# Designing a nanobody against a Vibrio DUF3630 protein

The nanobody covers a helical surface of its target, a DUF3630 family protein from Vibrio. Acidic side chains dot this surface, among leucines, threonines, an arginine and a tyrosine. All structures and binding effects here are model predictions, and experiments might show otherwise.

Target: MTSPCIVTMDLHRYLAEQERLDSVLDALDSITKEVTEDLLHYNEVRIGSQRWAFDDVLSVAFETEEFCDICKALAQSTTEPERFLAQRTRYQYMIEAAAEALASTLAERIFHLRKHGGYYHD

Starting binder: QVQLVETGGGLVQPGGSLRLSCTASGFDIRGNIMNWVRQAPGKGLEWLSGISGFGTFKYYADSVKGRFTISRDNAKNTLYLQMNSLQPDDTAVYFCAKNVYYNPNGDYVYSDGAYWGQGTQVTVSS

Backbone model:
């Protein structure tokens, strides 16, 4: 028969860790949304001396062959409005996904800086 | 084991509301586009709504825009669909789906790792 105190302490430690993880993930997701919006509004995101902007979003998107194909299709579809609109919709979707992906990689660094109260001003 | 479980369906009168939930296990929804689709009796799949991996962007089919609201809670690994002003032609089995892209011209674009739940029945009847 296991001791109730030992089992209770292990469960409490487990539940407390899950609550901390949930809180961290919520904060990271919130920062990701802020940074995504900044990047798509052509604002610079600064972390120390490093800066990221919309050109970095494009670099992420161009890592996929699908995005390259979409851009080529857009260039070739100016005479067929329905085909152009379909490709523009796909383009926008992939840009938004690329911006979120980049922002998520920056969010951990921003979270740590905010946790320690550190920002550089220009 | 990857699993998506939809809940919250049921019988509702016209004009009523329901909130559907989709809880994932075996993977994190965080960073994955999530969608709601439905299948009415004798019909094909109809895409309803999508939400980007961190919730920055939300997308709606014209048929549900203004009535349905998609949301996600990545920490709870759960996707939601708030459905208001329900009508009889909203009667269907509702599924959540992972990594499905919708082209407004009627094409679905599936990515690697696309996955579907078993669905929850919603019936709108007086």
């Amino acid at each position: 028969m296991t001791s109730p105190c030992i089992v209770t302490m292990d469960l409490h430690r487990y539940l407390a860790e899950q609550e901390r993880l949930d809180s961290v993930l919520d904060a990271l997701d919130s920062i990701t949304k802020e940074v995504t919006e900044d990047l798509l509004h052509y604002n610079e995101v600064r972390i120390g001396s490093q800066r990221w902007a919309f050109d970095d979003v494009l670099s992420v998107a161009f890592e996929t062959e699908e995005f390259c194909d979409i851009c080529k299709a857009l260039a070739q579809s100016t005479t067929e409005p329905e085909r152009f609109l379909a490709q523009r919709t796909r383009y926008q979707y992939m840009i938004e996904a690329a911006a979120e992906a980049l922002a998520s990689t920056l969010a951990e660094r921003i979270f740590h800086l905010r946790k320690h109260g550190g920002y550089y001003h220009d | 084991q990857v699993q998506l479980v939809e809940t919250g369906g049921g019988l509702v009168q016209p004009g009523g509301s329901l909130r559907l939930s989709c809880t994932a296990s075996g993977f994190d929804i965080r960073g994955n586009i999530m969608n709601w689709v439905r299948q009415a009796p004798g019909k094909g799949l109809e895409w309803l709504s999508g939400i980007s991996g961190f919730g920055t962007f939300k997308y709606y089919a014209d048929s549900v825009k203004g009535r349905f609201t998609i949301s996600r809670d990545n920490a709870k690994n759960t996707l939601y669909l708030q459905m208001n002003s329900l009508q009889p032609d909203d009667t269907a089995v509702y599924f959540c789906a992972k990594n499905v892209y919708y082209n407004p011209n009627g094409d679905y674009v599936y990515s690697d790792g696309a996955y579907w739940g078993q669905g929850t029945q919603v019936t709108v009847s007086s």

Numbering runs sequentially along each chain, not by an antibody scheme. Of the binder's three loops, CDR1 pairs R30 with target D29, CDR2 gathers around target E100, and CDR3 rests P104 against target T89. Each design mutates the best binder so far, the baseline, and is compared with it.

1. Are G53H, F57R, Y101M and P104N expected to increase affinity? Result: No, a decrease is expected. No reliable binding pose emerges. In the baseline, the G53 backbone hydrogen-bonds to target E100, and F57 lies against target T36, L40 and E96. Histidine may crowd the first site and arginine may suit the partly nonpolar second poorly, but neither effect is isolated.

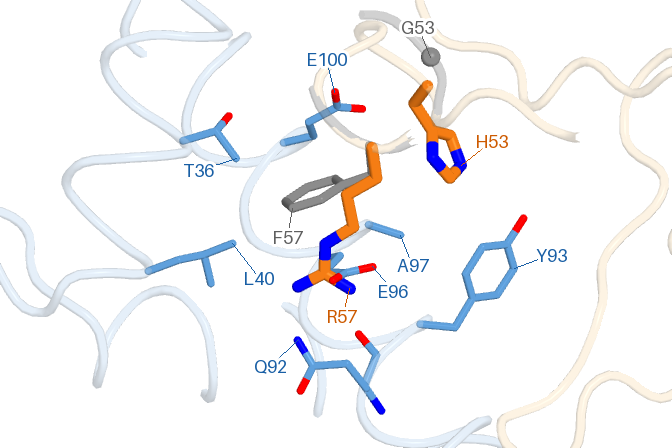
F57R and G53H laid onto the baseline pose, with old side chains gray, new ones orange and target residues, including T36, L40 and E100, blue. These views use one predicted model apiece and draw its polar contacts as dashes; the discussion ignores those that don't recur across predictions.

2. Is I33P, F54Y, Y101F and Y110E a gain-of-affinity combination? Result: Yes, predicted affinity improves, and this becomes the baseline. F101, lacking tyrosine's hydroxyl, now meets target Y93, while P104 also reaches target A86. Y54 keeps phenylalanine's contacts except that with target D29; P33 and E110 make no lasting contact. The added nonpolar packing plausibly helps.

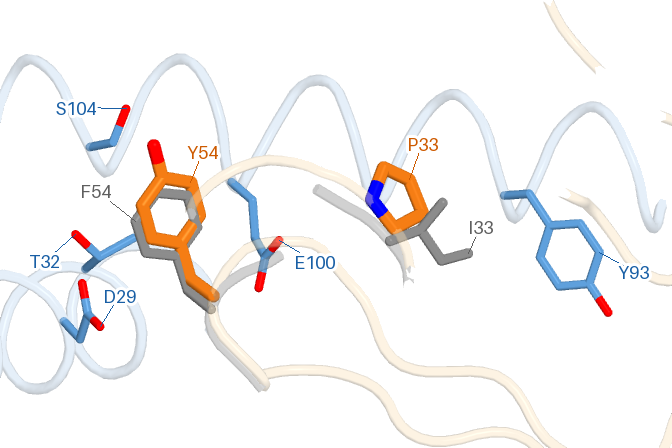
F54Y and I33P, with target D29, T32, Y93, E100 and S104.

3. Can we order F57V, Y59L, F101Y and P104E without worrying about losing binding? Result: No, predicted binding drops sharply. The binder cannot be placed with confidence. Leucine cannot reproduce Y59's hydrogen bond to target E96, valine offers less surface than F57, and glutamate puts charge where P104 touches target L85, A86 and T89. Any of these could contribute.

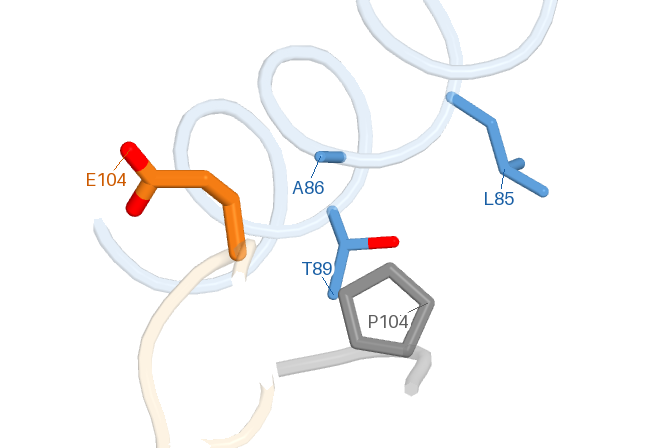
P104E laid onto the baseline pose beside target L85, A86 and T89.

4. Do G53K, Y54N, Y59I and P104Y favor or disfavor binding? Result: They strongly disfavor predicted binding. Without a dependable pose, we can only infer why. G53 and Y54 both hold target E100 through their backbones, and lysine, despite its complementary charge, may not fit this turn. Two contacting aromatic rings also disappear.

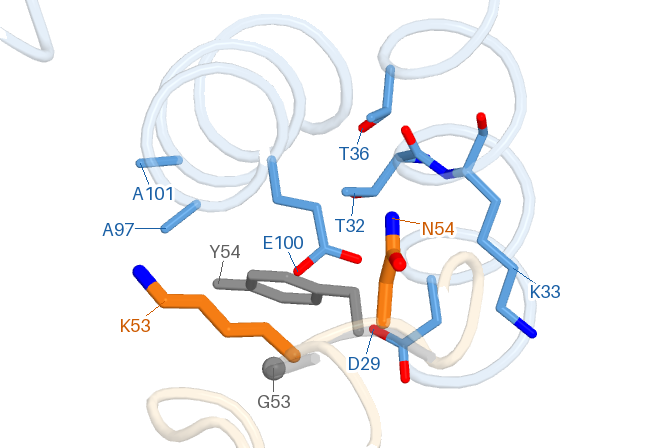
Y54N and G53K laid onto the baseline pose near target D29, T32 and E100.

5. Should we expect R30M, Y54N, G55Y and Y59L to raise affinity? Result: No, a large decrease is expected. The pose is uncertain. Methionine cannot form R30's salt bridge to target D29, and the Y54 and Y59 rings are again removed. G55 only brushes target K33 and E100, but may supply backbone freedom that tyrosine lacks.

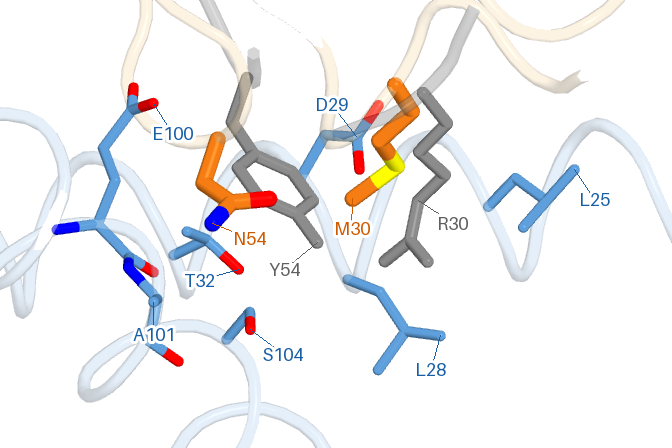
Y54N and R30M laid onto the baseline pose near target L25, D29, T32 and E100.

6. Is R30K with P104L a gain-of-affinity pair? Result: No, it greatly reduces predicted affinity. No convincing complex forms. Lysine keeps the charge but lacks the flat, multiply hydrogen-bonding group that R30 offers target D29. Leucine stays nonpolar but gives up proline's rigidity beside target L85 and T89. Either loss might matter.

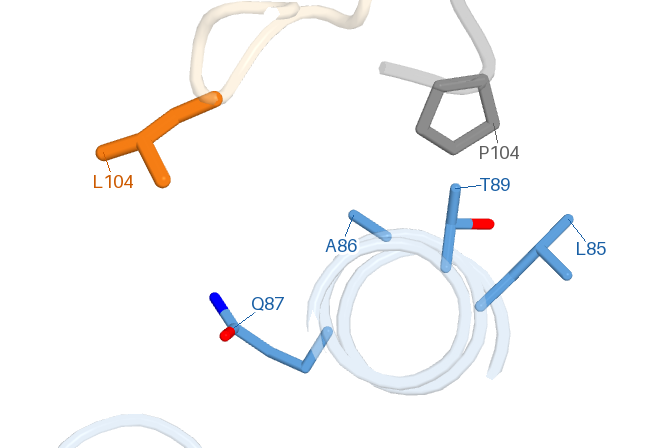
P104L laid onto the baseline pose beside target L85, A86 and T89.

7. Can we order D28T and K58T without fear of weaker binding? Result: Yes, binding is predicted to improve, and both join the baseline. Neither position touches the target steadily, before or after, so contacts do not explain the gain. Removing D28 might ease longer-range repulsion from the acidic surface, although its effect cannot be separated from that of K58T.

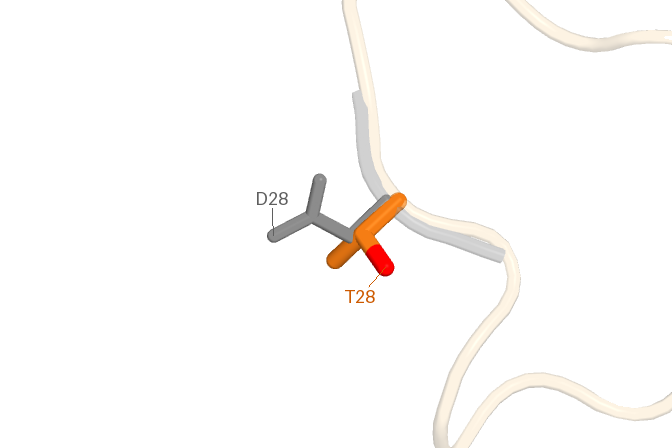
D28T, with no target residue close enough to be drawn.

8. Do Y102W, N103D, V109E and S111G help or hinder binding? Result: They help predicted binding and give us a new baseline. Where V109 only grazes target R90, E109 forms a salt bridge, which may outweigh its closeness to the like-charged target E66. D103 takes over from P104 against target A86, and W102 lightly touches target T89 and Y93. Elsewhere, N105 gains a hydrogen bond to the target E82 backbone, and A75 meets target L25.

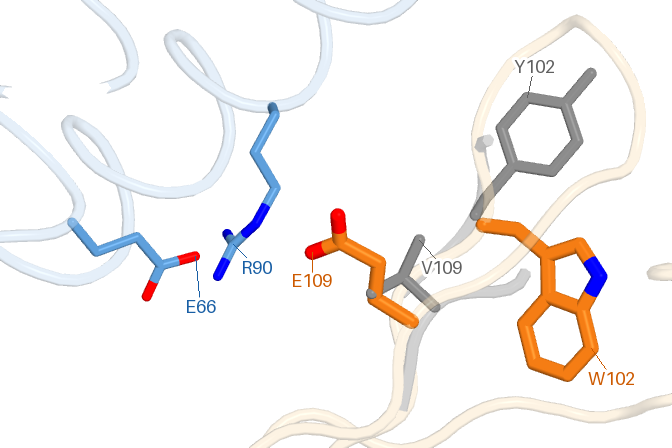
Y102W and V109E, with target E66 and R90.

9. Are V100I, D107R, Y108V and D112E expected to increase affinity? Result: No, a decrease is expected. None of these CDR3 positions holds the target in either version. Although W102 settles against target Y93, packing on target L25 by A75, target A86 by D103 and target L85 by P104 is lost. This suggests an indirect effect through loop shape.

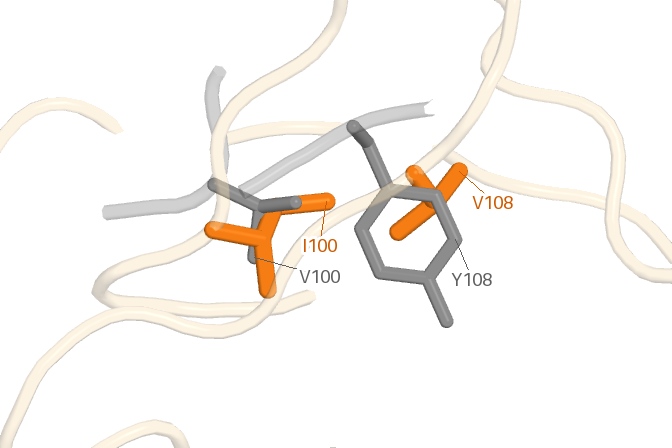
V100I and Y108V, with no target residue near enough to show.

10. Is R30N with Y59M a gain-of-affinity pair? Result: No, predicted affinity falls steeply. The binder finds no trustworthy pose. Each original residue does two jobs: R30 touches target L25 and pairs with target D29, while Y59 touches target Y93 and hydrogen-bonds to target E96. Short, neutral asparagine and nonpolar methionine probably cannot do the same.

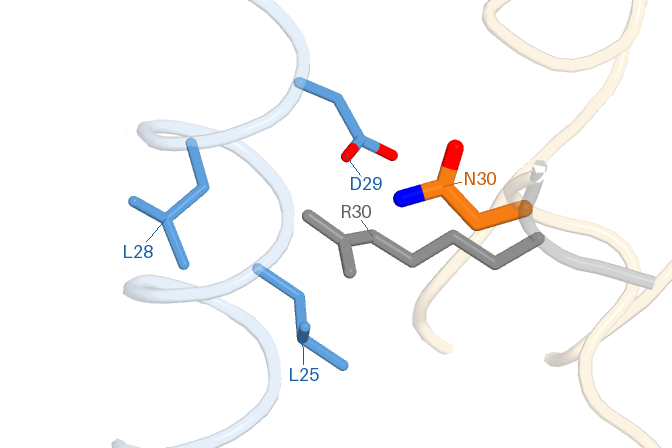
R30N laid onto the baseline pose beside target L25, L28 and D29.

11. Can we order S52D, G55T, D103I and N105R without risking binding? Result: No, computed binding is far weaker. The pose is unresolved, but one suspect stands out. S52 hydrogen-bonds to target E100, so aspartate would set one negative charge against another. The mutations may also disturb the CDR2 turn and CDR3's contacts with target A86 and E82.

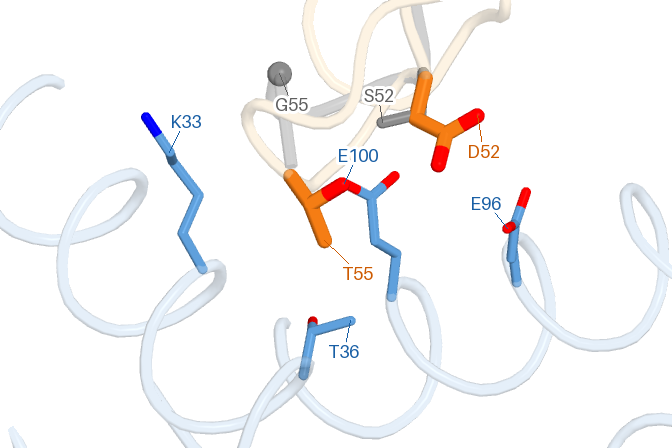
G55T and S52D laid onto the baseline pose near target K33, T36, E96 and E100.

12. Do F101E and W102L favor or disfavor binding? Result: They disfavor it in the prediction. F101 lies against target R90 and Y93, whereas E101 loses both contacts and sits near the negative target E66. L102 merely skims target Y93, and D103 and N105 lose their contacts. Trading aromatic packing for repulsion is a likely cost.

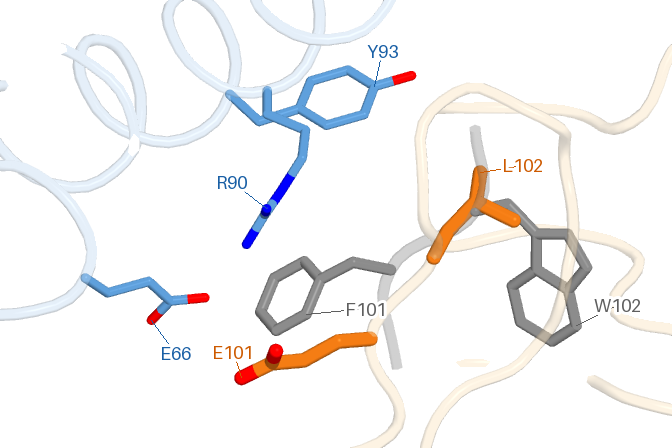
F101E and W102L, with target E66, R90 and Y93.

13. Should Y54F and Y108V be expected to raise affinity? Result: No, a decrease is expected. F54 keeps the contacts with target T32, E100 and S104, and position 108 has none to lose. Farther away, A75, D103 and N105 each lose a contact while W102 and P104 gain packing. Design 9 shares Y108V and some of these shifts, hinting that Y108 supports CDR3.

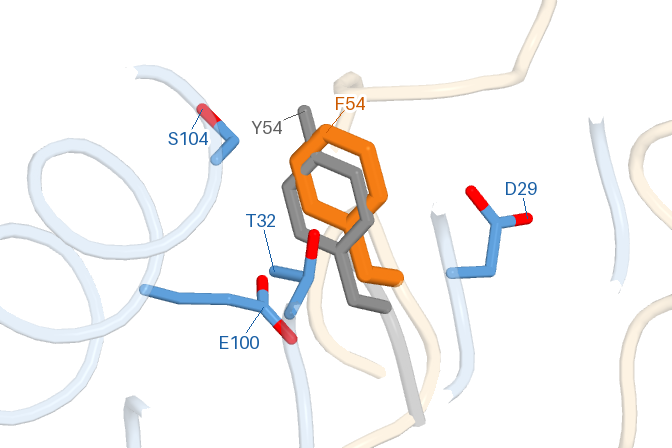
Y54F, with target D29, T32, E100 and S104.

14. Is G53E, Y54H, T56Y and Y59L a gain-of-affinity combination? Result: No, it reduces modelled affinity greatly. The small T56 bonds to target E100 through both backbone and side chain; Y56 instead bonds to the backbone of target D29 and K33. E53 presses against target E100, and L59 loses the bond to target E96. The binder shifts, giving up framework contacts with target D22 and D29. The new contacts seem poor compensation.

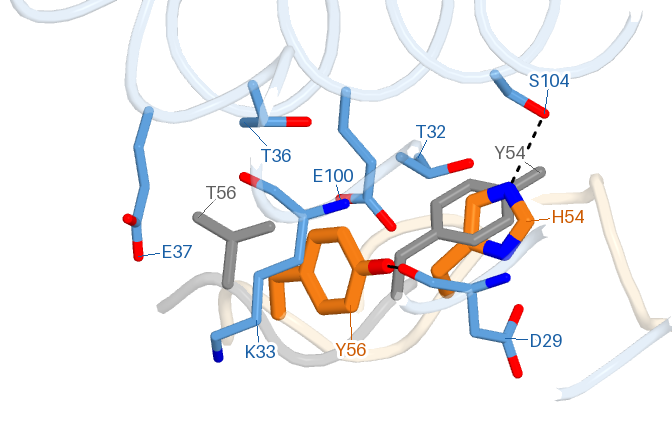
T56Y and Y54H, with target residues including D29, K33, E100 and S104.

15. Can we order G53F, Y54F, G55E and N105E without worrying about binding? Result: No, predicted binding drops a long way. No pose is well supported. Since phenylalanine at 54 keeps its contacts in other designs, suspicion falls more on bulk and negative charge replacing the glycines beside target E100. N105E could also disrupt the bond to target E82.

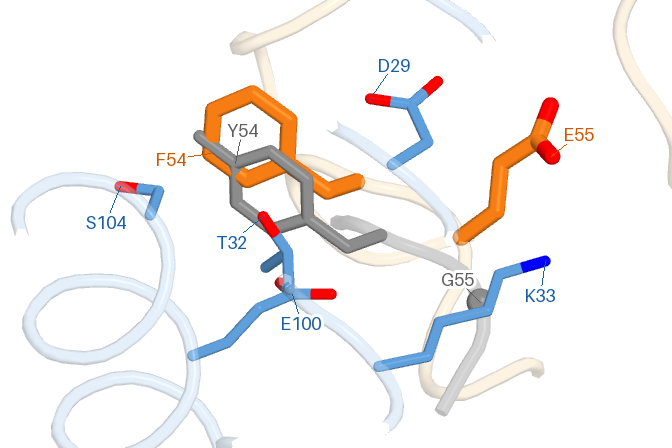
Y54F and G55E, with target D29, T32, K33, E100 and S104.

16. Do N32D, Y54F, W102Y and G111S help or hinder binding? Result: They do neither; predicted binding is about the same, and the baseline stays. F54 preserves the contacts of Y54, Y102 still brushes target Y93, and positions 32 and 111 remain without steady partners. Unless effects cancel, the Y54 hydroxyl and the larger W102 ring contribute little.

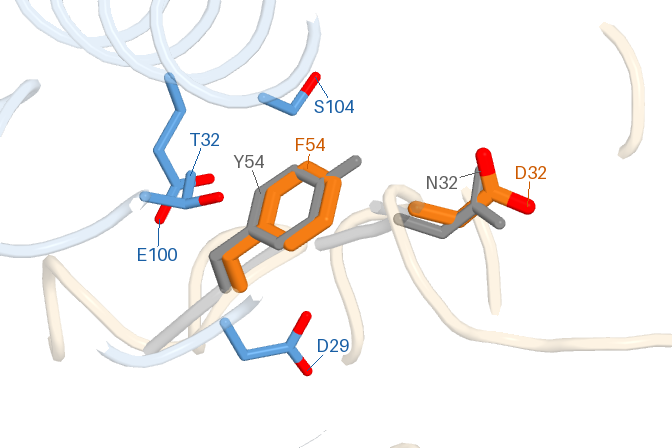
Y54F and N32D, with target D29, T32, E100 and S104.

17. Are S52G, Y59F, P104L and N105S expected to increase affinity? Result: No, a large decrease is expected. The binder adopts a different pose. G52 and F59 lack the hydroxyls that bond to target E100 and E96, respectively; F59 now lies against target T89, Q92 and Y93, and L104 meets target E82. Those hydroxyls may help set the binder's orientation, though losing proline could matter too.

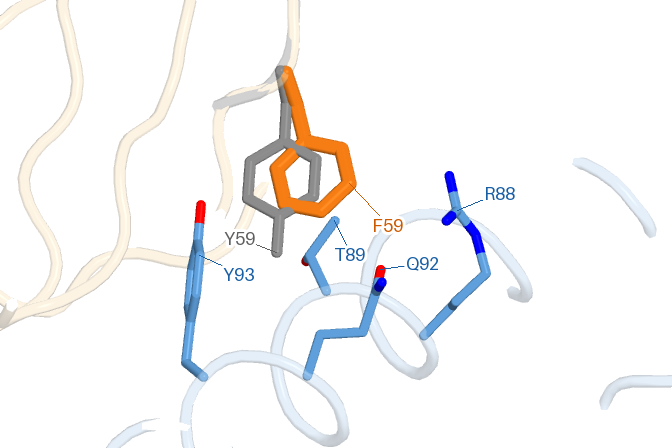
Y59F, with the old binder laid onto the new pose, near target R88, T89, Q92 and Y93.

18. Is T28E, Y54F, D103N and E109V a gain-of-affinity combination? Result: No, predicted affinity is much lower. V109 cannot form the salt bridge to target R90, and F101 also leaves that residue. N103 loses target A86 and N105 loses target E82, while F54 keeps its contacts. A loosened CDR3 is the likeliest reason, although E28 also returns negative charge to CDR1.

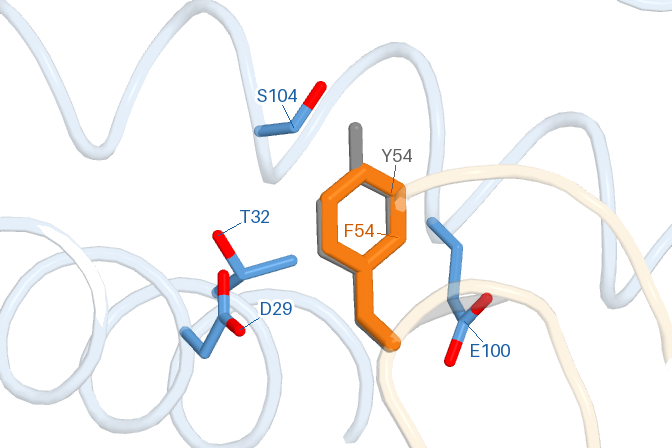
Y54F beside target D29, T32, E100 and S104.

The best overall is design 8, predicted to bind far better than the start, with a confidently modelled interface. It carries the mutations of designs 2, 7 and 8.

Final binder: QVQLVETGGGLVQPGGSLRLSCTASGFTIRGNPMNWVRQAPGKGLEWLSGISGYGTFTYYADSVKGRFTISRDNAKNTLYLQMNSLQPDDTAVYFCAKNVFWDPNGDYEEGDGAYWGQGTQVTVSS

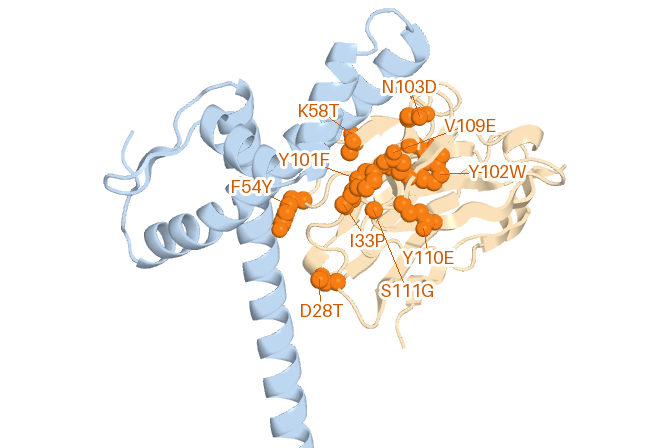
The final complex, with the target pale blue, the binder pale orange and side chains that differ from the start as orange spheres.

What, then, does this target want? The predictions favor a CDR2 fitted around target E100: small hydroxyl side chains at 52 and 56, glycines at 53 and 55, and an aromatic ring at 54. Alongside, they favor F57 against target T36 and L40, Y59 spanning target Y93 and E96, and R30 paired with target D29. In CDR3 they favor aromatic F101 and acidic E109 at target R90, rigid P104 against target L85 and T89, and the short polar D103 and N105 at target A86 and E82.

They argue against bulk or negative charge in the turn beside target E100, an acid at binder position 101, and assuming that a residue without contacts, such as Y108, is free to change. Because every design combines mutations, each of these single-position preferences remains an inference.